# Reading an antibody interface on a DUF2493 protein

The surface this binder covers runs across loops and an adjoining stretch of helix, mixing arginines and tyrosines with leucine and proline. It belongs to a bacterial DUF2493 domain-containing protein, and the sequence shown may be just one domain of it. All structures and binding outcomes here are computed by a model, not measured.

Target sequence: MRVAIVGSRDRKDREAVAAAVRALPSGTVVVSGGCDGPDIWAAETARECGLEVVEHLPDLTGCRRRHEYTEAYYARNRVVAADCDQMIAFVNQARKGGTEYTIKQALKAGKPVQIM

Starting antibody Fv: VH: QVQLVQSGAEVKKPGASVKVSCKASGYTFTSYYLHWVRQAPGQGLEWMGTILVLNGKANYAQKFQGRVSMTRDTSTSTVYMELSSLRYEDTAVYYCARGPDISDDDSEYDDYNLPVYWGQGTLVTVSS VL: QSVLTQPASVSGSPGQSITISCTGTSSDAERFDYVSWYQQHPGKAPKLMIYEVSKRPSGVSSRFSGSKSGNTASLTISGLQAEDEADYYCFSDSSPHDAVFGGGTKLTVL

Here is the predicted structure of the unmutated complex.
């Protein structure tokens, strides 16, 4: 079972992310985008729990212009959504940003998303 | 606040190497390129190269290829520039610099690698 | 290696307008959509004054303006003041391997 943990860097509730990871069955693979906040907190807790972590980092090599950065981040978010069986998303109050894009990609692929 | 704080002045002999550090704070260190720019006394600014902190890949100006190495240590949020086989003409102030904020919503920049935030500079003197 | 050519010096009196040029090769068209200008006072790090030809960072006086025509970018300073006396550099890149500063222009306020 591959579970993506994604979220807004606006989140401050590290322990909520850790609790969600600790509740995962043994043998779960945690998929992370490597962003500050929930992504990193989830990866850290997963490693402490002995779960395998797969990080998908954006390929920023050669990026100079805004559109190149934006596409690199969106491409990474598509890989995260494609690589999971289900997703737990720690959203911000505004419901804006890259986390929302990643949620949309997962839902389009028919994957369950738990909003936190 | 974005801050880039560089190591102190150095005096080196010809043929030696120097390693200048640039410690970053106030932002997500791994998401950015950092540039190195030098300025010899009374001379203009000279771009030396850049490093993508996330993966440690660097691109160097042709003039410095083979003598410069740019590295990073993500655990200390520090970038390093090492210049080897020093010559008298390598006497200069060395600056690190970072581009504009790549946060989504408010940026009018299209050029995201443009040097915007600068370190204070590190004087390296090559003297016998 | 790219070369950006600037005059070595320019001068003006308080209240006047002055223009500093930055000229590249004719083959550098995209480069001139991304020309920036830096001001440097003695002993200080450079400060970004203009980016992407004509845009001003927050906090930079509207007395500073930029433009381009063909392969020449221009920095114009209106209402010249004593504190504008500094070195000015244009900067541009065309790829991750080809970033360059112009040779610099010393502005003297007489």
């Amino acid at each position: 079972m591959r579970v993506a943990i994604v979220g807004s860097r606006d989140r401050k509730d590290r322990e909520a992310v850790a609790a969600a990871v600790r509740a995962l069955p043994s043998g779960t693979v945690v998929v992370s985008g490597g962003c500050d906040g929930p992504d990193i907190w989830a990866a850290e807790t997963a490693r402490e729990c002995g779960l395998e972590v797969v990080e998908h980092l954006p390929d920023l090599t050669g990026c100079r212009r805004r559109h190149e950065y934006t596409e690199a981040y969106y491409a990474r978010n598509r890989v995260v959504a494609a690589d999971c069986d289900q997703m737990i998303a720690f959203v911000n109050q505004a419901r804006k940003g890259g986390t929302e894009y990643t949620i949309k990609q997962a839902l389009k692929a028919g994957k369950p998303v738990q909003i936190m | 606040q974005v801050q880039l704080v560089q190591s102190g002045a150095e005096v080196k002999k010809p043929g030696a190497s120097v390693k200048v550090s640039c410690k970053a704070s106030g932002y997500t260190f791994t998401s950015y390129y950092l540039h190195w720019v030098r300025q010899a006394p009374g001379q203009g600014l000279e771009w030396m190269g850049t490093i993508l902190v996330l993966n440690g890949k660097a691109n160097y100006a042709q003039k410095f290829q083979g003598r410069v190495s740019m590295t990073r240590d993500t655990s200390t949020s520090t970038v390093y520039m090492e210049l080897s086989s020093l010559r008298y003409e390598d006497t200069a102030v060395y600056y690190c610099a970072r581009g504009p904020d790549i946060s989504d919503d408010d940026s009018e920049y299209d050029d995201y690698n443009l040097p915007v935030y600068w370190g204070q500079g590190t004087l390296v003197t090559v003297s016998s | 290696q790219s070369v950006l050519t600037q005059p070595a010096s320019v001068s003006g009196s308080p209240g006047q307008s002055i223009t500093i040029s930055c000229t590249g090769t004719s083959s550098d068209a995209e480069r001139f959509d991304y020309v920036s200008w830096y001001q440097q006072h003695p002993g200080k790090a450079p400060k970004l004054m203009i980016y992407e030809v004509s845009k001003r960072p927050s906090g930079v006086s509207s007395r500073f303006s930029g433009s381009k025509s063909g392969n020449t970018a221009s920095l114009t300073i209106s209402g010249l003041q004593a504190e504008d006396e500094a070195d000015y550099y244009c900067f541009s890149d065309s790829s991750p391997h080809d970033a360059v500063f112009g040779g610099g222009t010393k502005l003297t306020v007489l």

Binder residues are marked VH or VL and numbered sequentially along each chain. Each variant makes one edit to the working design, the best so far, and is compared with it.

## The CDR-H2 and CDR-H1 side

Problem: If the variant with VH asparagine 55 to threonine, in CDR-H2, were made, would it lose grip on the target?

Solution: Yes, its predicted grip loosens. VH Asn55 hydrogen-bonds to target Thr61, whereas threonine holds no lasting contact. Its shorter, branched side chain may suit this spot less well. Asparagine stays.

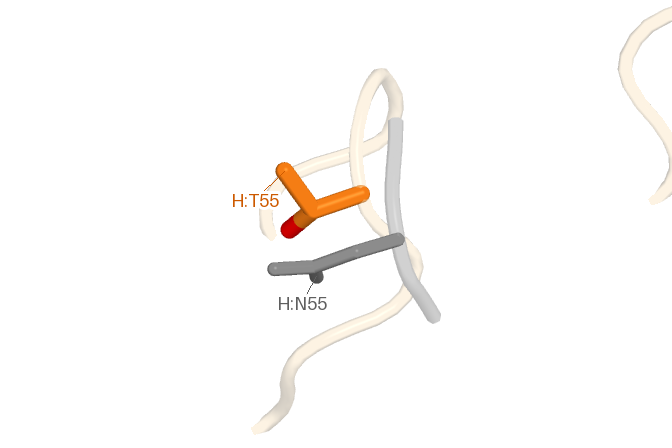
VH asparagine 55 to threonine, with the old binder laid onto the new pose, the old side chain gray and the new one orange; target residues, blue in these close-ups, are too distant to be drawn. Throughout, dashed lines are the polar contacts of just the one model drawn; the text counts only contacts that most of the models share.

Problem: What happens to binding if we go with VH leucine 52 to phenylalanine, in CDR-H2?

Solution: Predicted binding gets much weaker. VH Leu52 rests against target Leu60, and with phenylalanine the model cannot place the binder reliably. Both side chains are hydrophobic, so the likely trouble is the size and rigidity of the ring. The edit is dropped.

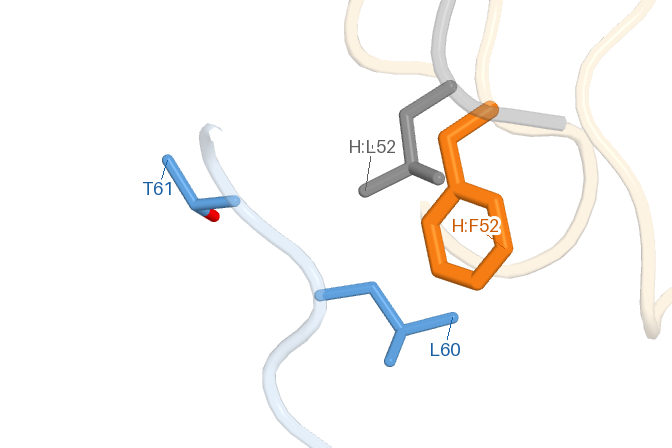
VH leucine 52 to phenylalanine, with target Leu60 and Thr61.

Problem: True or false: compared with the working design, VH serine 31 to isoleucine, in CDR-H1, changes binding very little.

Solution: True, by prediction. Serine only grazes target Leu60 and Tyr73, and isoleucine brushes these and Tyr69 just as lightly. VH Leu54 also gains packing against target Leu60. The added hydrophobic surface probably remains too exposed to pay off, and serine is retained.

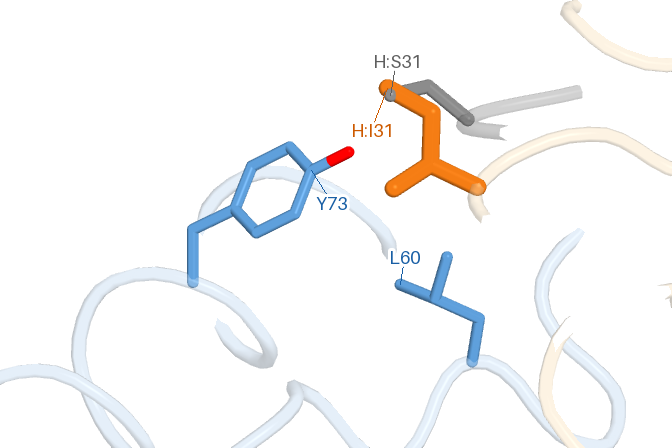
VH serine 31 to isoleucine, with target Leu60 and Tyr73.

Problem: The claim is that VH tyrosine 33 to asparagine, in CDR-H1, would impair recognition of the target. True?

Solution: Not true; predicted recognition improves. Tyrosine hydrogen-bonds to the target backbone at Leu60 and Gly62, while asparagine bonds to target Tyr69 instead. Elsewhere, VH Thr30 and Ser31 gain hydrogen bonds to target Asp36 and Arg9, respectively, and VH Asp105 settles against target Thr70. These wider changes suggest that the smaller polar side chain lets the heavy-chain loops seat more closely. This variant becomes the working design.

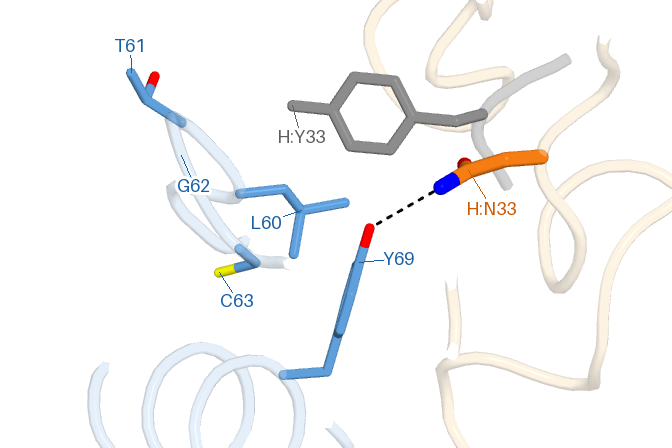
VH tyrosine 33 to asparagine, with target Leu60, Thr61, Gly62, Cys63 and Tyr69.

## The CDR3 loops and the edge of CDR-H2

Problem: Would a variant with VL aspartate 93 to glutamate, in CDR-L3, lose grip on the target?

Solution: Yes, its predicted grip loosens sharply. VL Asp93 forms salt bridges with target Arg64 and Arg65, and its backbone hydrogen-bonds to Arg64. Glutamate leaves the model without a dependable arrangement of the complex. The charge is unchanged, so the extra methylene may put the carboxylate out of position. Aspartate stays.

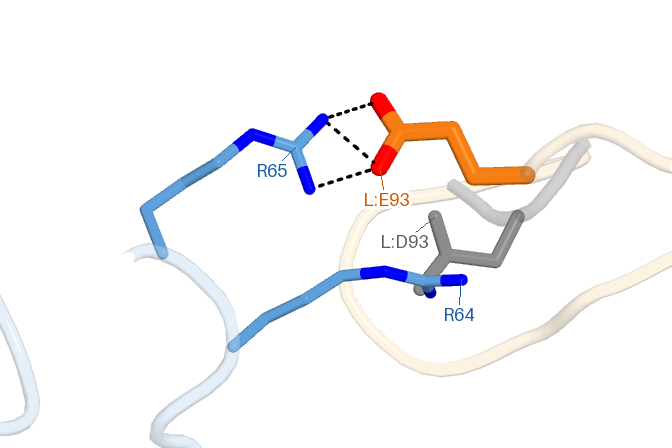
VL aspartate 93 to glutamate, with target Arg64 and Arg65.

Problem: What happens to binding with VH aspartate 106 to serine, in CDR-H3?

Solution: Nothing really; predicted binding is roughly unchanged. Aspartate has no persistent partner on the target, and serine merely skims Arg66. VH Thr30 gains packing against target Asp36, and VH Asp110 gains a salt bridge with target Arg66, but these bring no clear benefit. The edit is not carried forward.

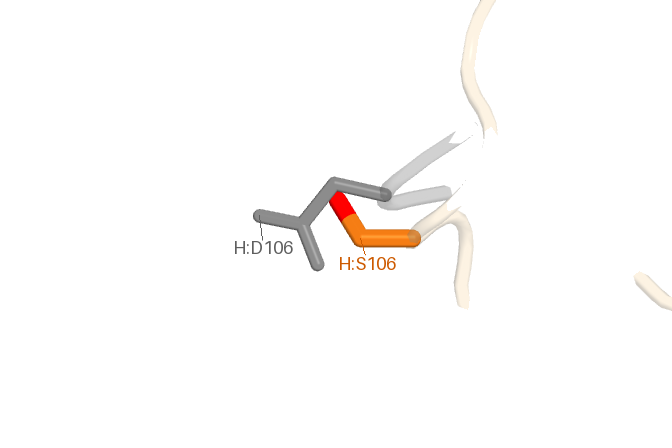
VH aspartate 106 to serine, with no target residue near enough to draw.

Problem: True or false: VL serine 94 to tyrosine, in CDR-L3, changes binding very little.

Solution: False; predicted binding deteriorates badly. Neither side chain keeps a consistent contact with the target, so the contacts do not explain the loss. One possibility is that the bulky ring disturbs the loop carrying VL Asp93. Serine is kept.

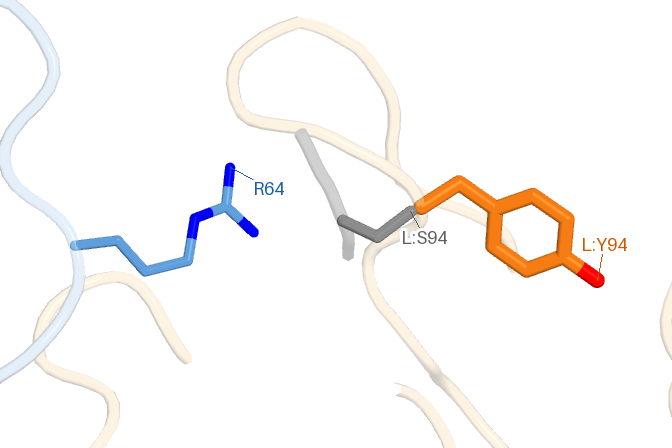
VL serine 94 to tyrosine, with target Arg64.

Problem: The claim is that VH asparagine 55 to aspartate, in CDR-H2, would impair recognition. True?

Solution: Not true; recognition is predicted to improve. In the current working design, VH Asn55 no longer holds a regular target contact. Aspartate lightly touches target Leu57 and Pro58, and VH Thr30 gains packing against target Asp36. Such modest changes leave the cause uncertain. Unlike threonine, aspartate keeps the shape of asparagine, and its charge may suit this arginine-rich surface, though it forms no salt bridge. The working design now carries VH Asn33 and Asp55.

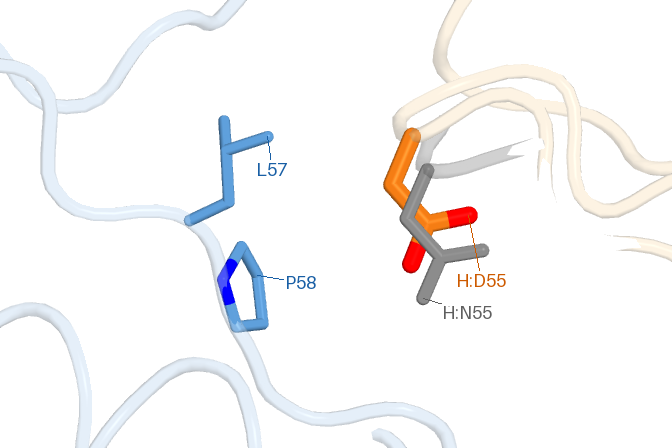
VH asparagine 55 to aspartate, with target Leu57 and Pro58.

Problem: If VH aspartate 106 to serine were made in this updated working design, would it lose grip?

Solution: No, its predicted grip stays about the same. Neither residue engages the target consistently, and this time the packing of VH Thr30 against target Asp36 is lost. Similar outcomes in both backgrounds suggest that this CDR-H3 charge contributes little. Aspartate remains.

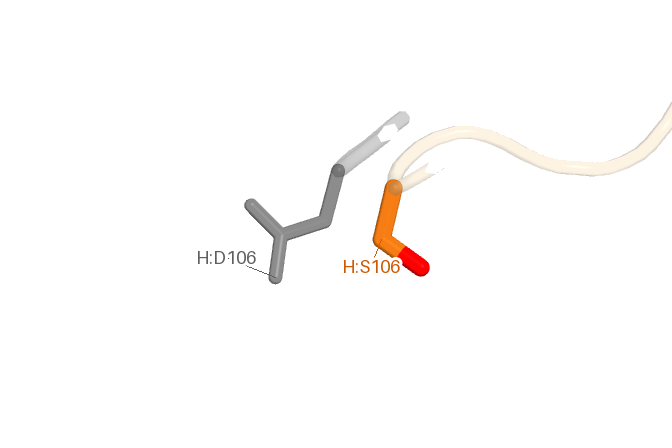
VH aspartate 106 to serine in the updated design, with no target residue within drawing range.

Problem: What happens to binding if we go with VH serine 103 to glycine, in CDR-H3?

Solution: Predicted binding hardly moves. Serine hydrogen-bonds to target Arg9 and lies against Tyr73, while glycine only grazes them. VH Asp105 also loses its packing on target Thr70 and its hydrogen bond to Tyr74, and VH Thr30 stops packing against target Asp36. These contacts may be more dispensable than they look. With no gain, serine stays.

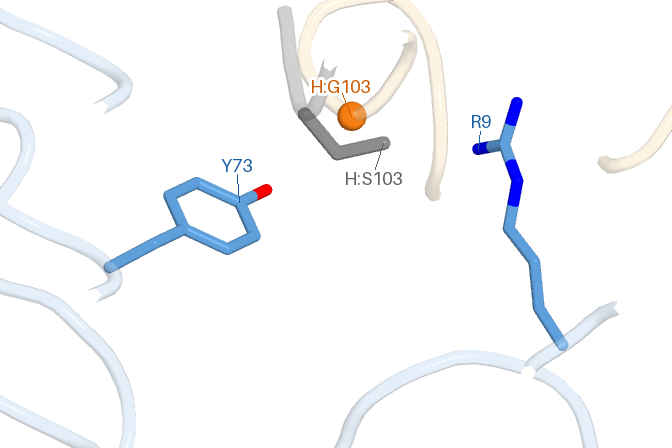
VH serine 103 to glycine, with target Arg9 and Tyr73.

## Around target Arg66 and Pro58

Problem: True or false: VH tyrosine 112 to lysine, in CDR-H3, changes binding very little.

Solution: False; predicted binding deteriorates severely. VH Tyr112 lies against target Arg66 and Tyr69 and makes a backbone-to-backbone hydrogen bond with Arg64. With lysine, the model finds no trustworthy placement. Losing the ring probably hurts, and a positive charge among arginines may add to the cost. The edit is dropped.

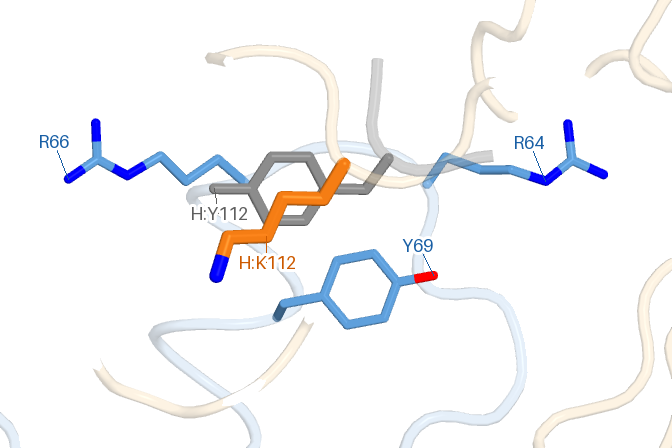
VH tyrosine 112 to lysine, with target Arg64, Arg66 and Tyr69.

Problem: The claim is that VH tyrosine 112 to asparagine would impair recognition. True?

Solution: True, predicted recognition is greatly impaired. Asparagine keeps the backbone bond to target Arg64 and still packs against Arg66 and Tyr69, and the VH Asp105 backbone even gains a hydrogen bond to Arg66. The list of partners therefore does not account for the drop. A small amide presumably covers them less fully than an aromatic ring. Tyrosine stays.

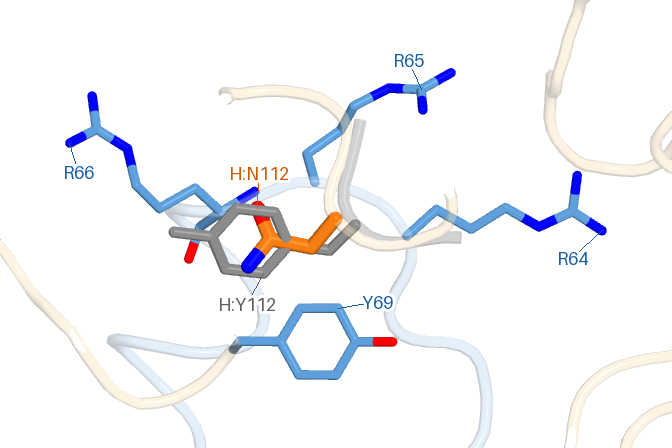
VH tyrosine 112 to asparagine, with target Arg64, Arg65, Arg66 and Tyr69.

Problem: If the variant with VH leucine 54 to threonine, in CDR-H2, were made, would it lose grip?

Solution: Yes, its grip is predicted to loosen greatly. Leucine nestles against target Leu57 and Pro58. Threonine keeps Pro58 but trades Leu57 for Leu60. A shorter, partly polar side chain probably fills this hydrophobic patch poorly, and leucine is retained.

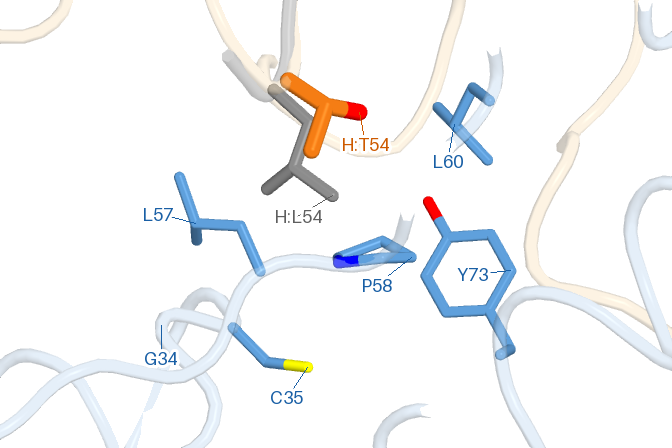
VH leucine 54 to threonine, with target Gly34, Cys35, Leu57, Pro58, Leu60 and Tyr73.

Problem: What happens to binding with VH tyrosine 112 to glutamine?

Solution: Predicted binding gets far weaker. Where tyrosine engages target Arg64, Arg66 and Tyr69, glutamine yields no reliable model of the complex. It is neutral and longer than asparagine, so neither avoiding charge nor adding reach seems sufficient. All three replacements lack the aromatic ring, which is the likeliest common cause. The working design is unchanged.

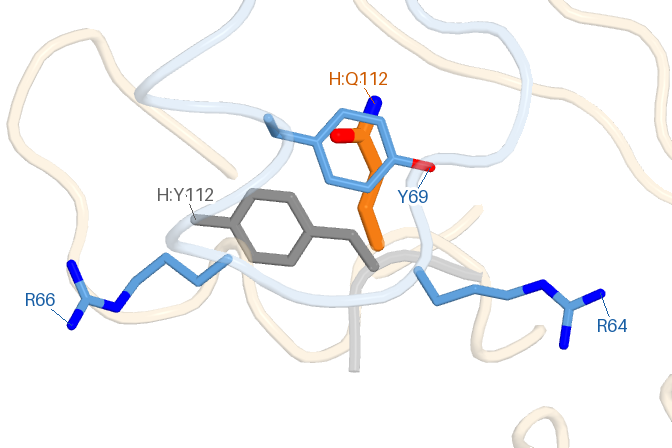
VH tyrosine 112 to glutamine, with target Arg64, Arg66 and Tyr69.

Problem: True or false: VH aspartate 55 to tyrosine, in CDR-H2, changes binding very little.

Solution: False; computed binding deteriorates markedly. Aspartate only brushes target Leu57 and Pro58, yet with tyrosine the model cannot settle how the partners fit. Taken with threonine and asparagine, this suggests a preference for a compact side chain without a beta branch, ideally acidic. Aspartate stays.

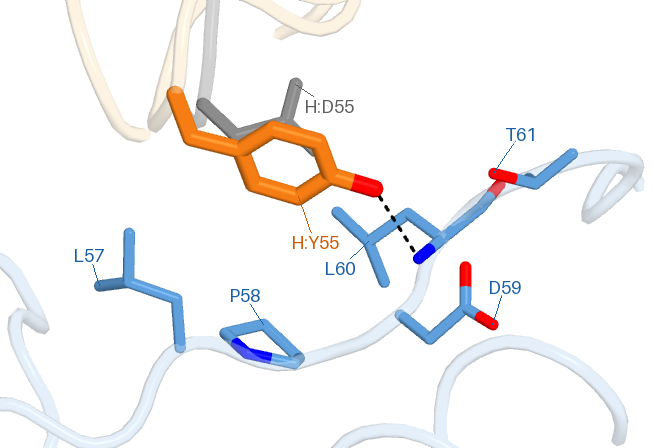
VH aspartate 55 to tyrosine, with target Leu57, Pro58, Asp59, Leu60 and Thr61.

Problem: The claim is that VL serine 94 to aspartate, in CDR-L3, would impair recognition. True?

Solution: Not true; predicted recognition stays steady. Both residues just skim target Arg64, and the new charge forms no salt bridge. Elsewhere, VH Thr30 gains a hydrogen bond to the backbone of target Asp36, and VH Leu54 gains packing against target Cys35. Given the tyrosine result, this position appears to accept small polar residues but not bulk. The edit is not adopted.

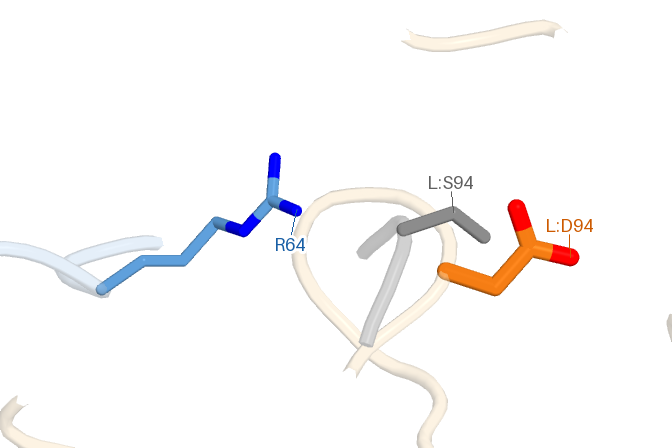
VL serine 94 to aspartate, with target Arg64.

Problem: Would a variant with VH serine 107 to leucine, in CDR-H3, lose grip on the target?

Solution: Yes, its predicted grip loosens a great deal. The serine backbone hydrogen-bonds to target Arg66, and leucine replaces that bond with packing. VH Thr30, Ser103 and Asp105 also lose their packing against target Asp36, Tyr73 and Thr70, respectively. The larger side chain may shift CDR-H3, with effects that spread across the interface. Serine is kept.

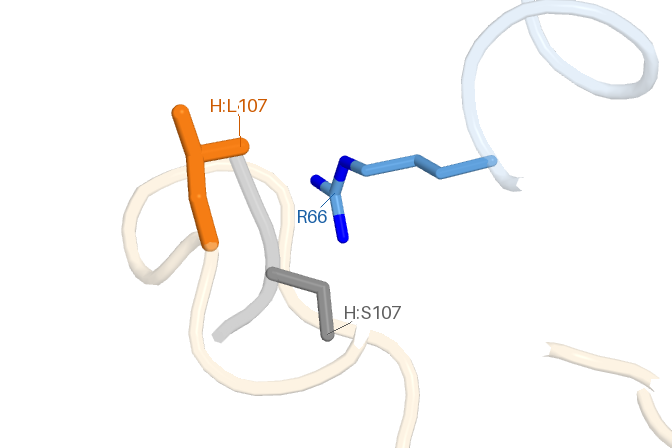
VH serine 107 to leucine, with target Arg66.

## The whole interface

The best design carries two edits, VH tyrosine 33 to asparagine and VH asparagine 55 to aspartate. Its predicted binding is far better than that of the starting design, although the modelled interface is only moderately confident.

Final design: VH: QVQLVQSGAEVKKPGASVKVSCKASGYTFTSYNLHWVRQAPGQGLEWMGTILVLDGKANYAQKFQGRVSMTRDTSTSTVYMELSSLRYEDTAVYYCARGPDISDDDSEYDDYNLPVYWGQGTLVTVSS VL: QSVLTQPASVSGSPGQSITISCTGTSSDAERFDYVSWYQQHPGKAPKLMIYEVSKRPSGVSSRFSGSKSGNTASLTISGLQAEDEADYYCFSDSSPHDAVFGGGTKLTVL

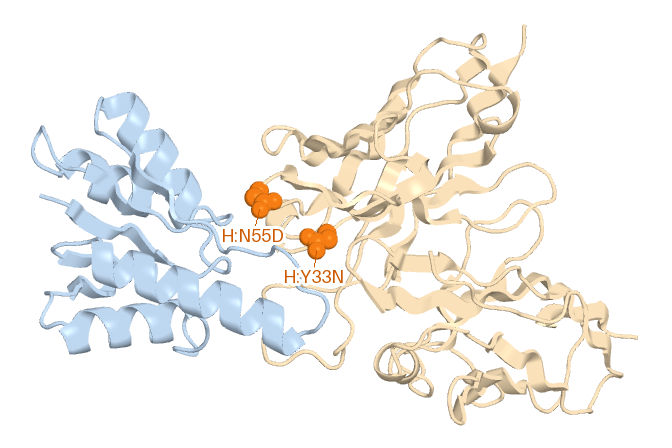
The whole final complex, with the target pale blue, the binder pale orange and the side chains that differ from the start as orange spheres.

At target Arg64 and Arg65, the predictions favor well-placed acidic side chains, especially the short aspartate at VL 93. VL Glu30 and VH Asp111 also form salt bridges in this region, though neither is tested by an edit. Against target Arg66 and Tyr69, they favor aromatic tyrosine at VH 112, with a small serine at VH 107 whose backbone bonds to Arg66.

On the hydrophobic patch of target Leu57, Pro58 and Leu60, the predictions favor leucines at VH 52 and 54, with aspartate beside them at VH 55. At VH 33 they favor a compact amide that hydrogen-bonds to target Tyr69. VH 31, 103 and 106 tolerate the edits tried, without benefit.

The changes to avoid, by these predictions, are aromatic bulk at VH 52, VH 55 or VL 94, threonine at VH 54 or 55, leucine at VH 107, a longer acid at VL 93, and trading the ring at VH 112 for an amide or a positive charge.